Engineer: A cysteine ends the chain of our target, the GTP-dependent dephospho-CoA kinase of Sulfolobus acidocaldarius, and pairs with a strand of a 75-residue minibinder.

Target: MPRSLRAELSKPYGVLFINENKLKQFLINKSNSRLITVGDVVTQTILKFHIKPFLAIVDGKTKRKLVKENFGQFEYIKVKNEPGLIRLSTIREIKDILVHNENDKILMVDGEEDLLVIPVVIYGNFGDIIIYGQPNAGVVVTLNNDFLKRRVLEIFKKFQVTSC

Starting binder: NEDDELFLRTVEELGINGDMSPEEVKDVFDKILDAMEKLNKRKGPPDVLFRIPDKRLPKQIFFSPNGEKDFFISD

Analyst: Every structure and outcome here is computed rather than measured.

Engineer: Does mutating the binder with P22A+P46K+S64G compromise binding relative to the start?

Analyst: No, it's a predicted improvement and becomes the baseline. In the binder's second helix, Ala22 keeps target Lys149 but leaves Asp146. Binder Lys46 still touches target Cys164, while Gly64 largely releases target Tyr13. These contacts don't explain the gain.

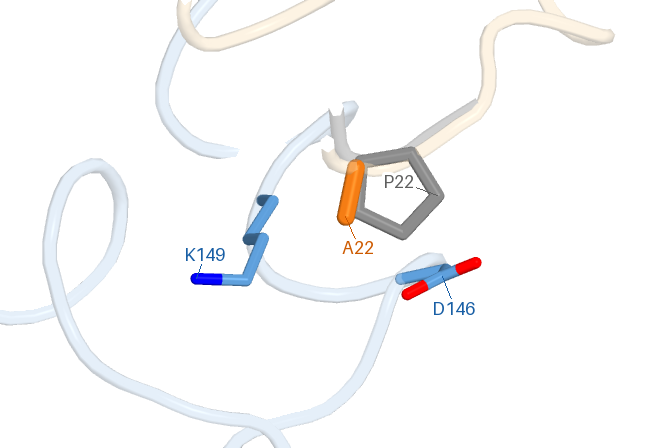
P22A near target Asp146 and Lys149, with the old side chain gray, the new orange and target residues blue. The close-ups each come from a single predicted structure, whose polar contacts are dashed; the text counts only contacts that most of the models share.

Engineer: True or false: D4Q+D30E+D75Q and the baseline bind about equally.

Analyst: True, as modelled, so the baseline stays. In the binder's helices, Gln4 preserves a hydrogen bond to target Val161, and Glu30, still acidic, keeps the salt bridge to target Lys95.

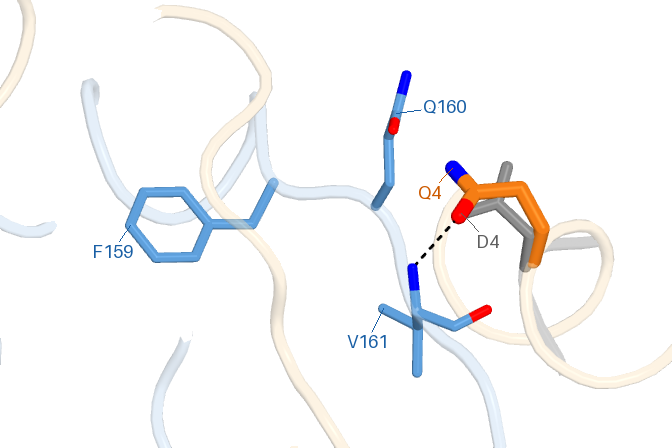
D4Q beside target Gln160 and Val161.

Engineer: Would D3Q+F62M+G64V loosen the binder's hold?

Analyst: Unlikely; the predicted hold stays about the same. In the binder's third helix, Met62 still lies against target Tyr132, trading Asp114 and Val117 for Tyr13 and Leu148. A flexible hydrophobic chain can apparently replace the ring.

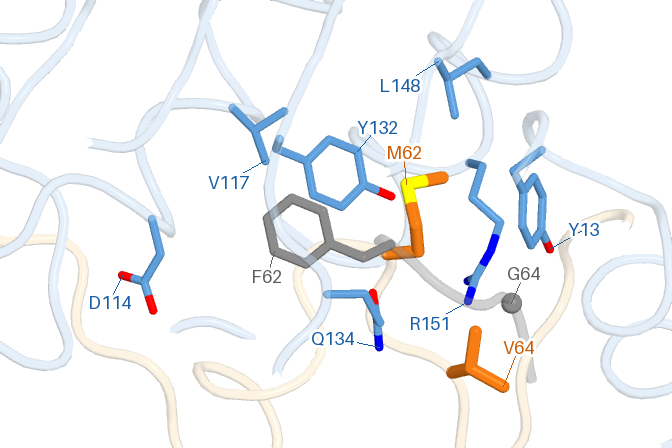
F62M and G64V among target Tyr13, Tyr132 and Leu148.

Engineer: True or false: K26F+N66Y+F72L would boost affinity.

Analyst: False; predicted affinity stays level. Binder Phe26 removes a positive charge near target Lys149, but binder Leu72 loses backbone bonds to target Gly14 and Leu16. Gains and losses may cancel.

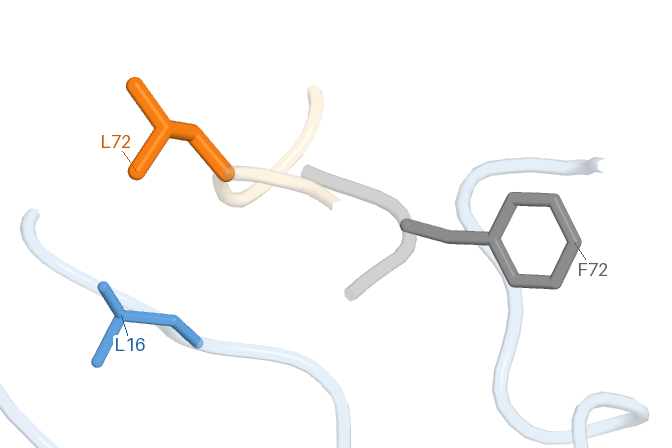
F72L by target Leu16, with the old binder laid onto the new pose.

Engineer: Does I52L+Q60R+N66E compromise binding?

Analyst: No, it's predicted to match the baseline. Just past the binder's strand, Leu52 loses target Leu115 but keeps Phe159 and the backbone bond to Gly84. The other two new residues only graze the target.

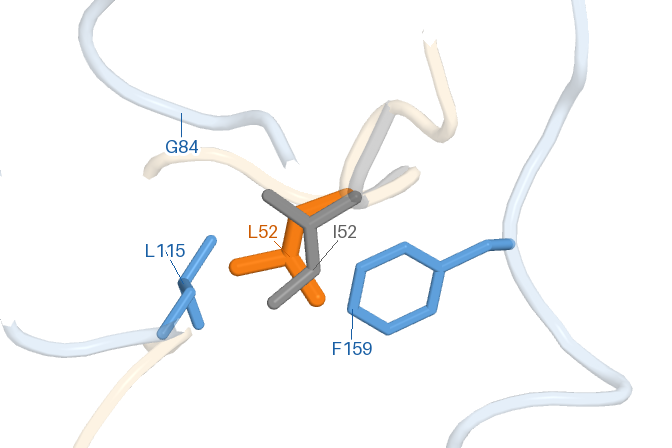
I52L with target Gly84, Leu115 and Phe159.

Engineer: Claim: N66E+D70S+D75Q binds about as well as the baseline. True?

Analyst: True, in the predictions. Along the binder's final loop, Glu66 finds no lasting partner and Ser70 still meets target Tyr13. Binder Gln75 bonds to target Lys22, but through its backbone, which needs no particular side chain.

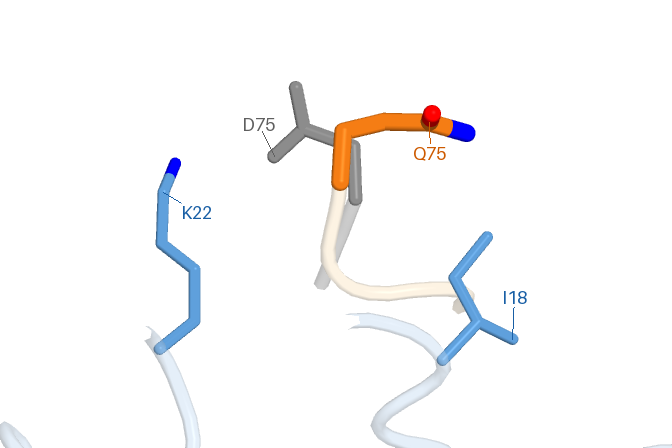
D75Q near target Ile18 and Lys22.

Engineer: Would N1V+D47L+R51E compromise the hold?

Analyst: Yes, predicted binding is far worse, so it's dropped. On the binder's strand, Asp47 forms a salt bridge with target Arg87 and hydrogen bonds with Ser89, which leucine's side chain cannot supply. The pose shifts, and position 47 pairs with target Thr162 instead of Cys164. Binder Glu51 loses its pairing with target Gln160, and Val1 its bond to target Val161. The strand seems to slip, though no single mutation can be blamed.

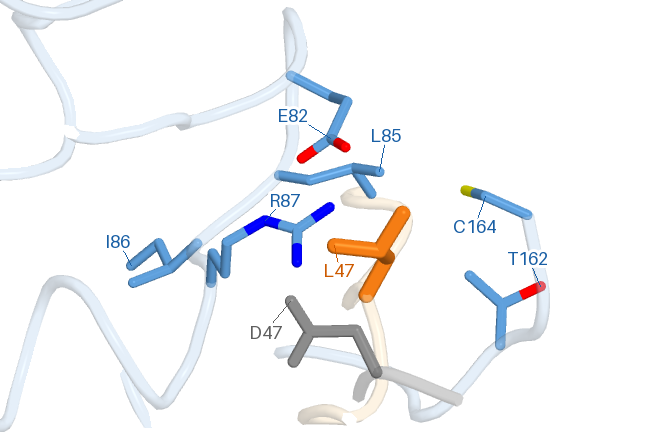
D47L near target Arg87, Thr162 and Cys164, with the old binder laid onto the new pose.

Engineer: True or false: D4Q+P45K+F71V would raise affinity.

Analyst: True, predicted affinity rises slightly, making this the baseline. Just before the binder's strand, Lys45 reaches target Ser163 and Cys164, where proline has no stable contact. Binder Gln4 adds target Gln160, and Val71 trades target Val140 for Tyr13. Fuller coverage of the target's last strand may help.

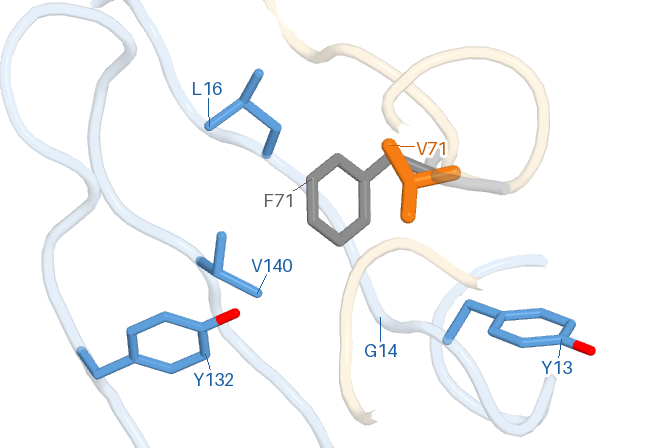
F71V with target Tyr13, Gly14 and Val140.

Engineer: Does A22Y+L49M+I73F weaken binding against that baseline?

Analyst: No, it's a predicted match. Binder Tyr22 adds hydrogen bonds to the backbone of target Gly124, Asn125 and Phe126, while binder Met49 keeps its strand pairing but leaves target Arg87. The tyrosine's broader reach brings no evident net benefit.

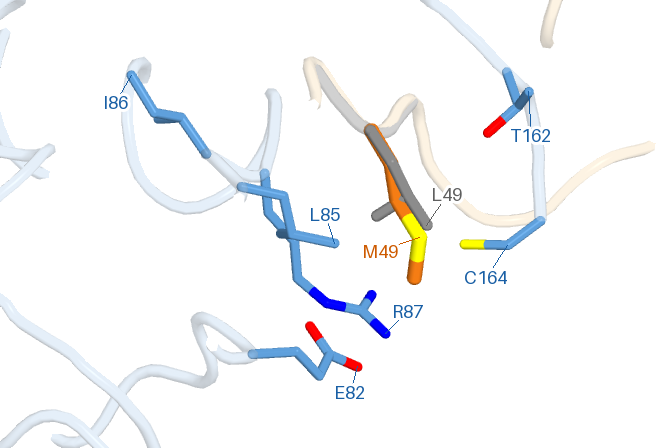
L49M beside target Leu85, Arg87 and Thr162.

Engineer: Claim: K26V+R51F+Q60A and the baseline bind about equally. True or false?

Analyst: True, as computed. All three positions keep their partners. Binder Phe51 still rests on target Leu85 and pairs with Gln160, suggesting that position needs no positive charge.

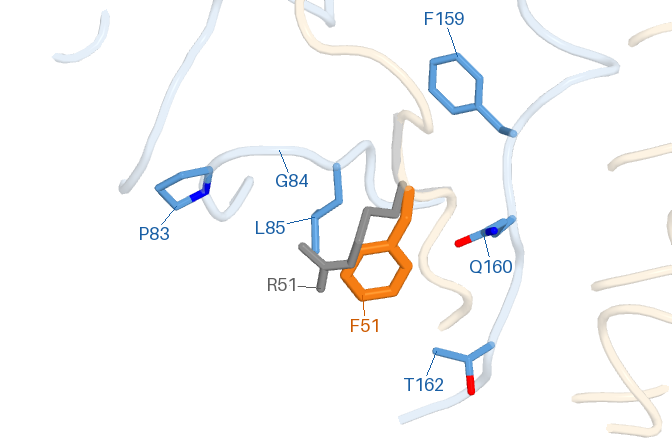
R51F with target Leu85, Gln160 and Thr162.

Engineer: Would D19K+P58L+S74I loosen the hold?

Analyst: Unlikely; the hold is predicted to tighten, and this becomes the baseline. In the binder's tail, Ile74 keeps serine's contact with target Phe17, adds Leu5, Val15 and Lys22, and extends backbone pairing to Asn19. Binder Leu58, in the third helix, touches target Asp114 as well as Leu115, while binder Lys19 stays peripheral. Added hydrophobic packing plausibly helps, but neither site is isolated.

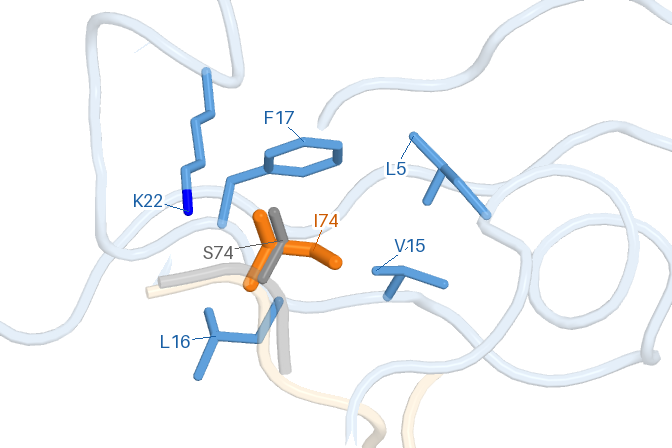
S74I among target Leu5, Val15, Phe17 and Lys22.

Engineer: True or false: K19N+I52L+F72R would boost affinity.

Analyst: False; modelled affinity stays level. Binder Arg72 gains a salt bridge to target Glu8, but leaves Val15 and sits near positively charged Lys11, perhaps an even trade. Binder Leu52 keeps isoleucine's partners.

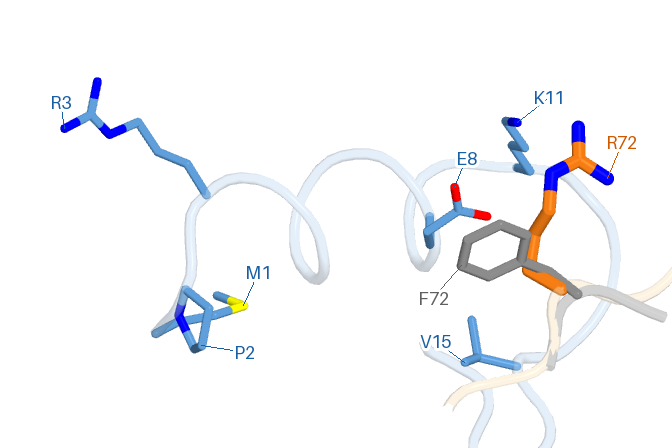
F72R near target Glu8, Lys11 and Val15.

Engineer: Does D47E+I52L+D75Q compromise binding?

Analyst: No, it's expected to match the baseline. Binder Glu47 retains the salt bridge to target Arg87, the hydrogen bonds to Ser89 and the pairing with Cys164. A longer side chain seems acceptable when the carboxylate remains.

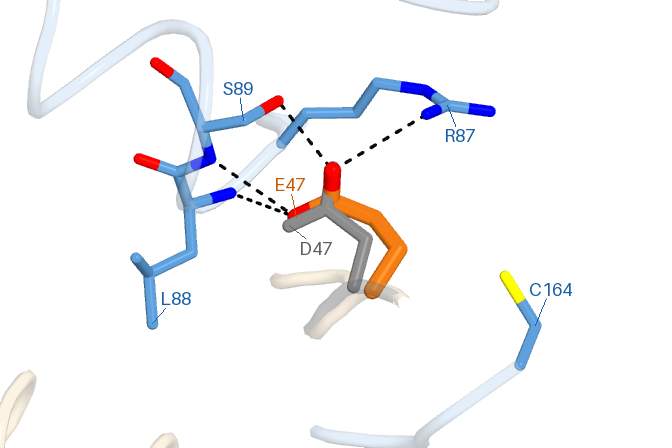
D47E with target Arg87, Ser89 and Cys164.

Engineer: Claim: S21R+I74V+D75F binds about as well as the baseline. True?

Analyst: True, by prediction. Binder Val74 loses target Leu5 and Val15 but keeps Phe17, Lys22 and the backbone pairing, so isoleucine's extra reach looks dispensable. Binder Phe75 still touches target Ile18, and binder Arg21 hardly engages.

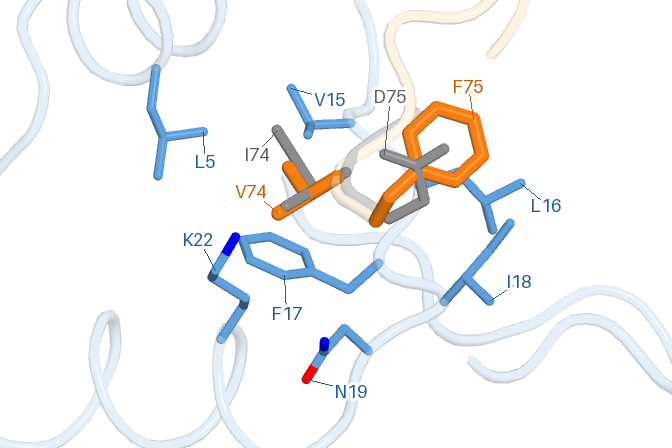
I74V and D75F along target Phe17, Ile18 and Lys22.

Engineer: Would L49F+F50L+F62H compromise the hold?

Analyst: Yes, the predicted hold is far weaker, and the baseline stands. Mid-strand, binder Leu50 loses the ring's packing against target Ile86, Leu88 and Ile91. Binder Phe49 adds bulk next door, and His62 leaves target Val140 and Thr142. Binder Asp3 also loses its bonds to target Ser163. An underfilled pocket at position 50 is plausible, but any of the three mutations could contribute.

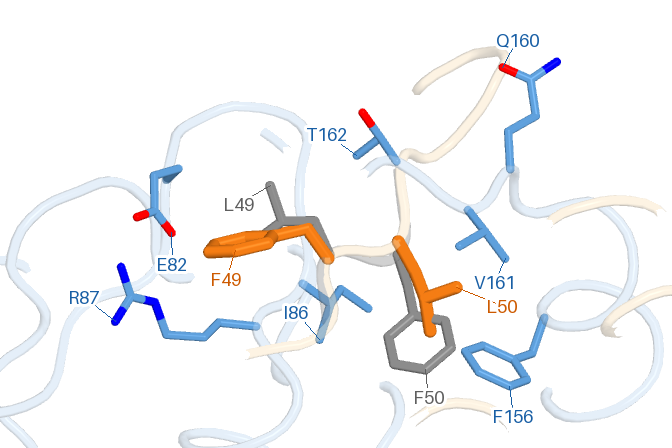
F50L and L49F among target Ile86, Arg87, Phe156 and Val161.

Engineer: Which variant ranks best overall?

Analyst: The one combining P22A+P46K+S64G, D4Q+P45K+F71V and D19K+P58L+S74I. Its predicted binding is far better than the start's, with a confidently modelled interface.

Final binder: NEDQELFLRTVEELGINGKMSAEEVKDVFDKILDAMEKLNKRKGKKDVLFRIPDKRLLKQIFFGPNGEKDVFIID

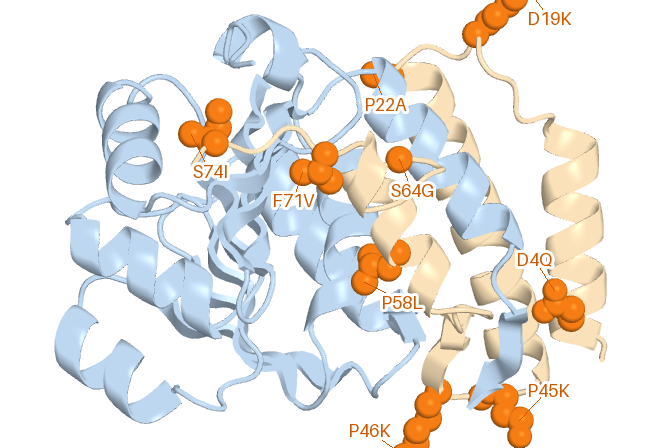
The final complex, target pale blue and binder pale orange, with side chains that differ from the start as orange spheres.

Engineer: What does this target want from a binder?

Analyst: The predictions favor a binder strand, positions 46 to 51, paired between target Ile86 to Leu88 and Gln160 to Cys164. It carries an acid at 47 for target Arg87 and Ser89, and phenylalanine at 50 for the hydrophobic pocket. They also favor hydrophobic side chains at binder 52, 58 and 62, and isoleucine or valine at 74. Binder Phe7 and Phe29 cover target Phe156, and binder acids at 30, 34 and 37 meet target Lys95 and Arg92, though of these only 30 is varied.

Avoid combinations that strip the acid from 47 and disturb strand pairing, or that shrink 50 while enlarging 49 and making 62 polar.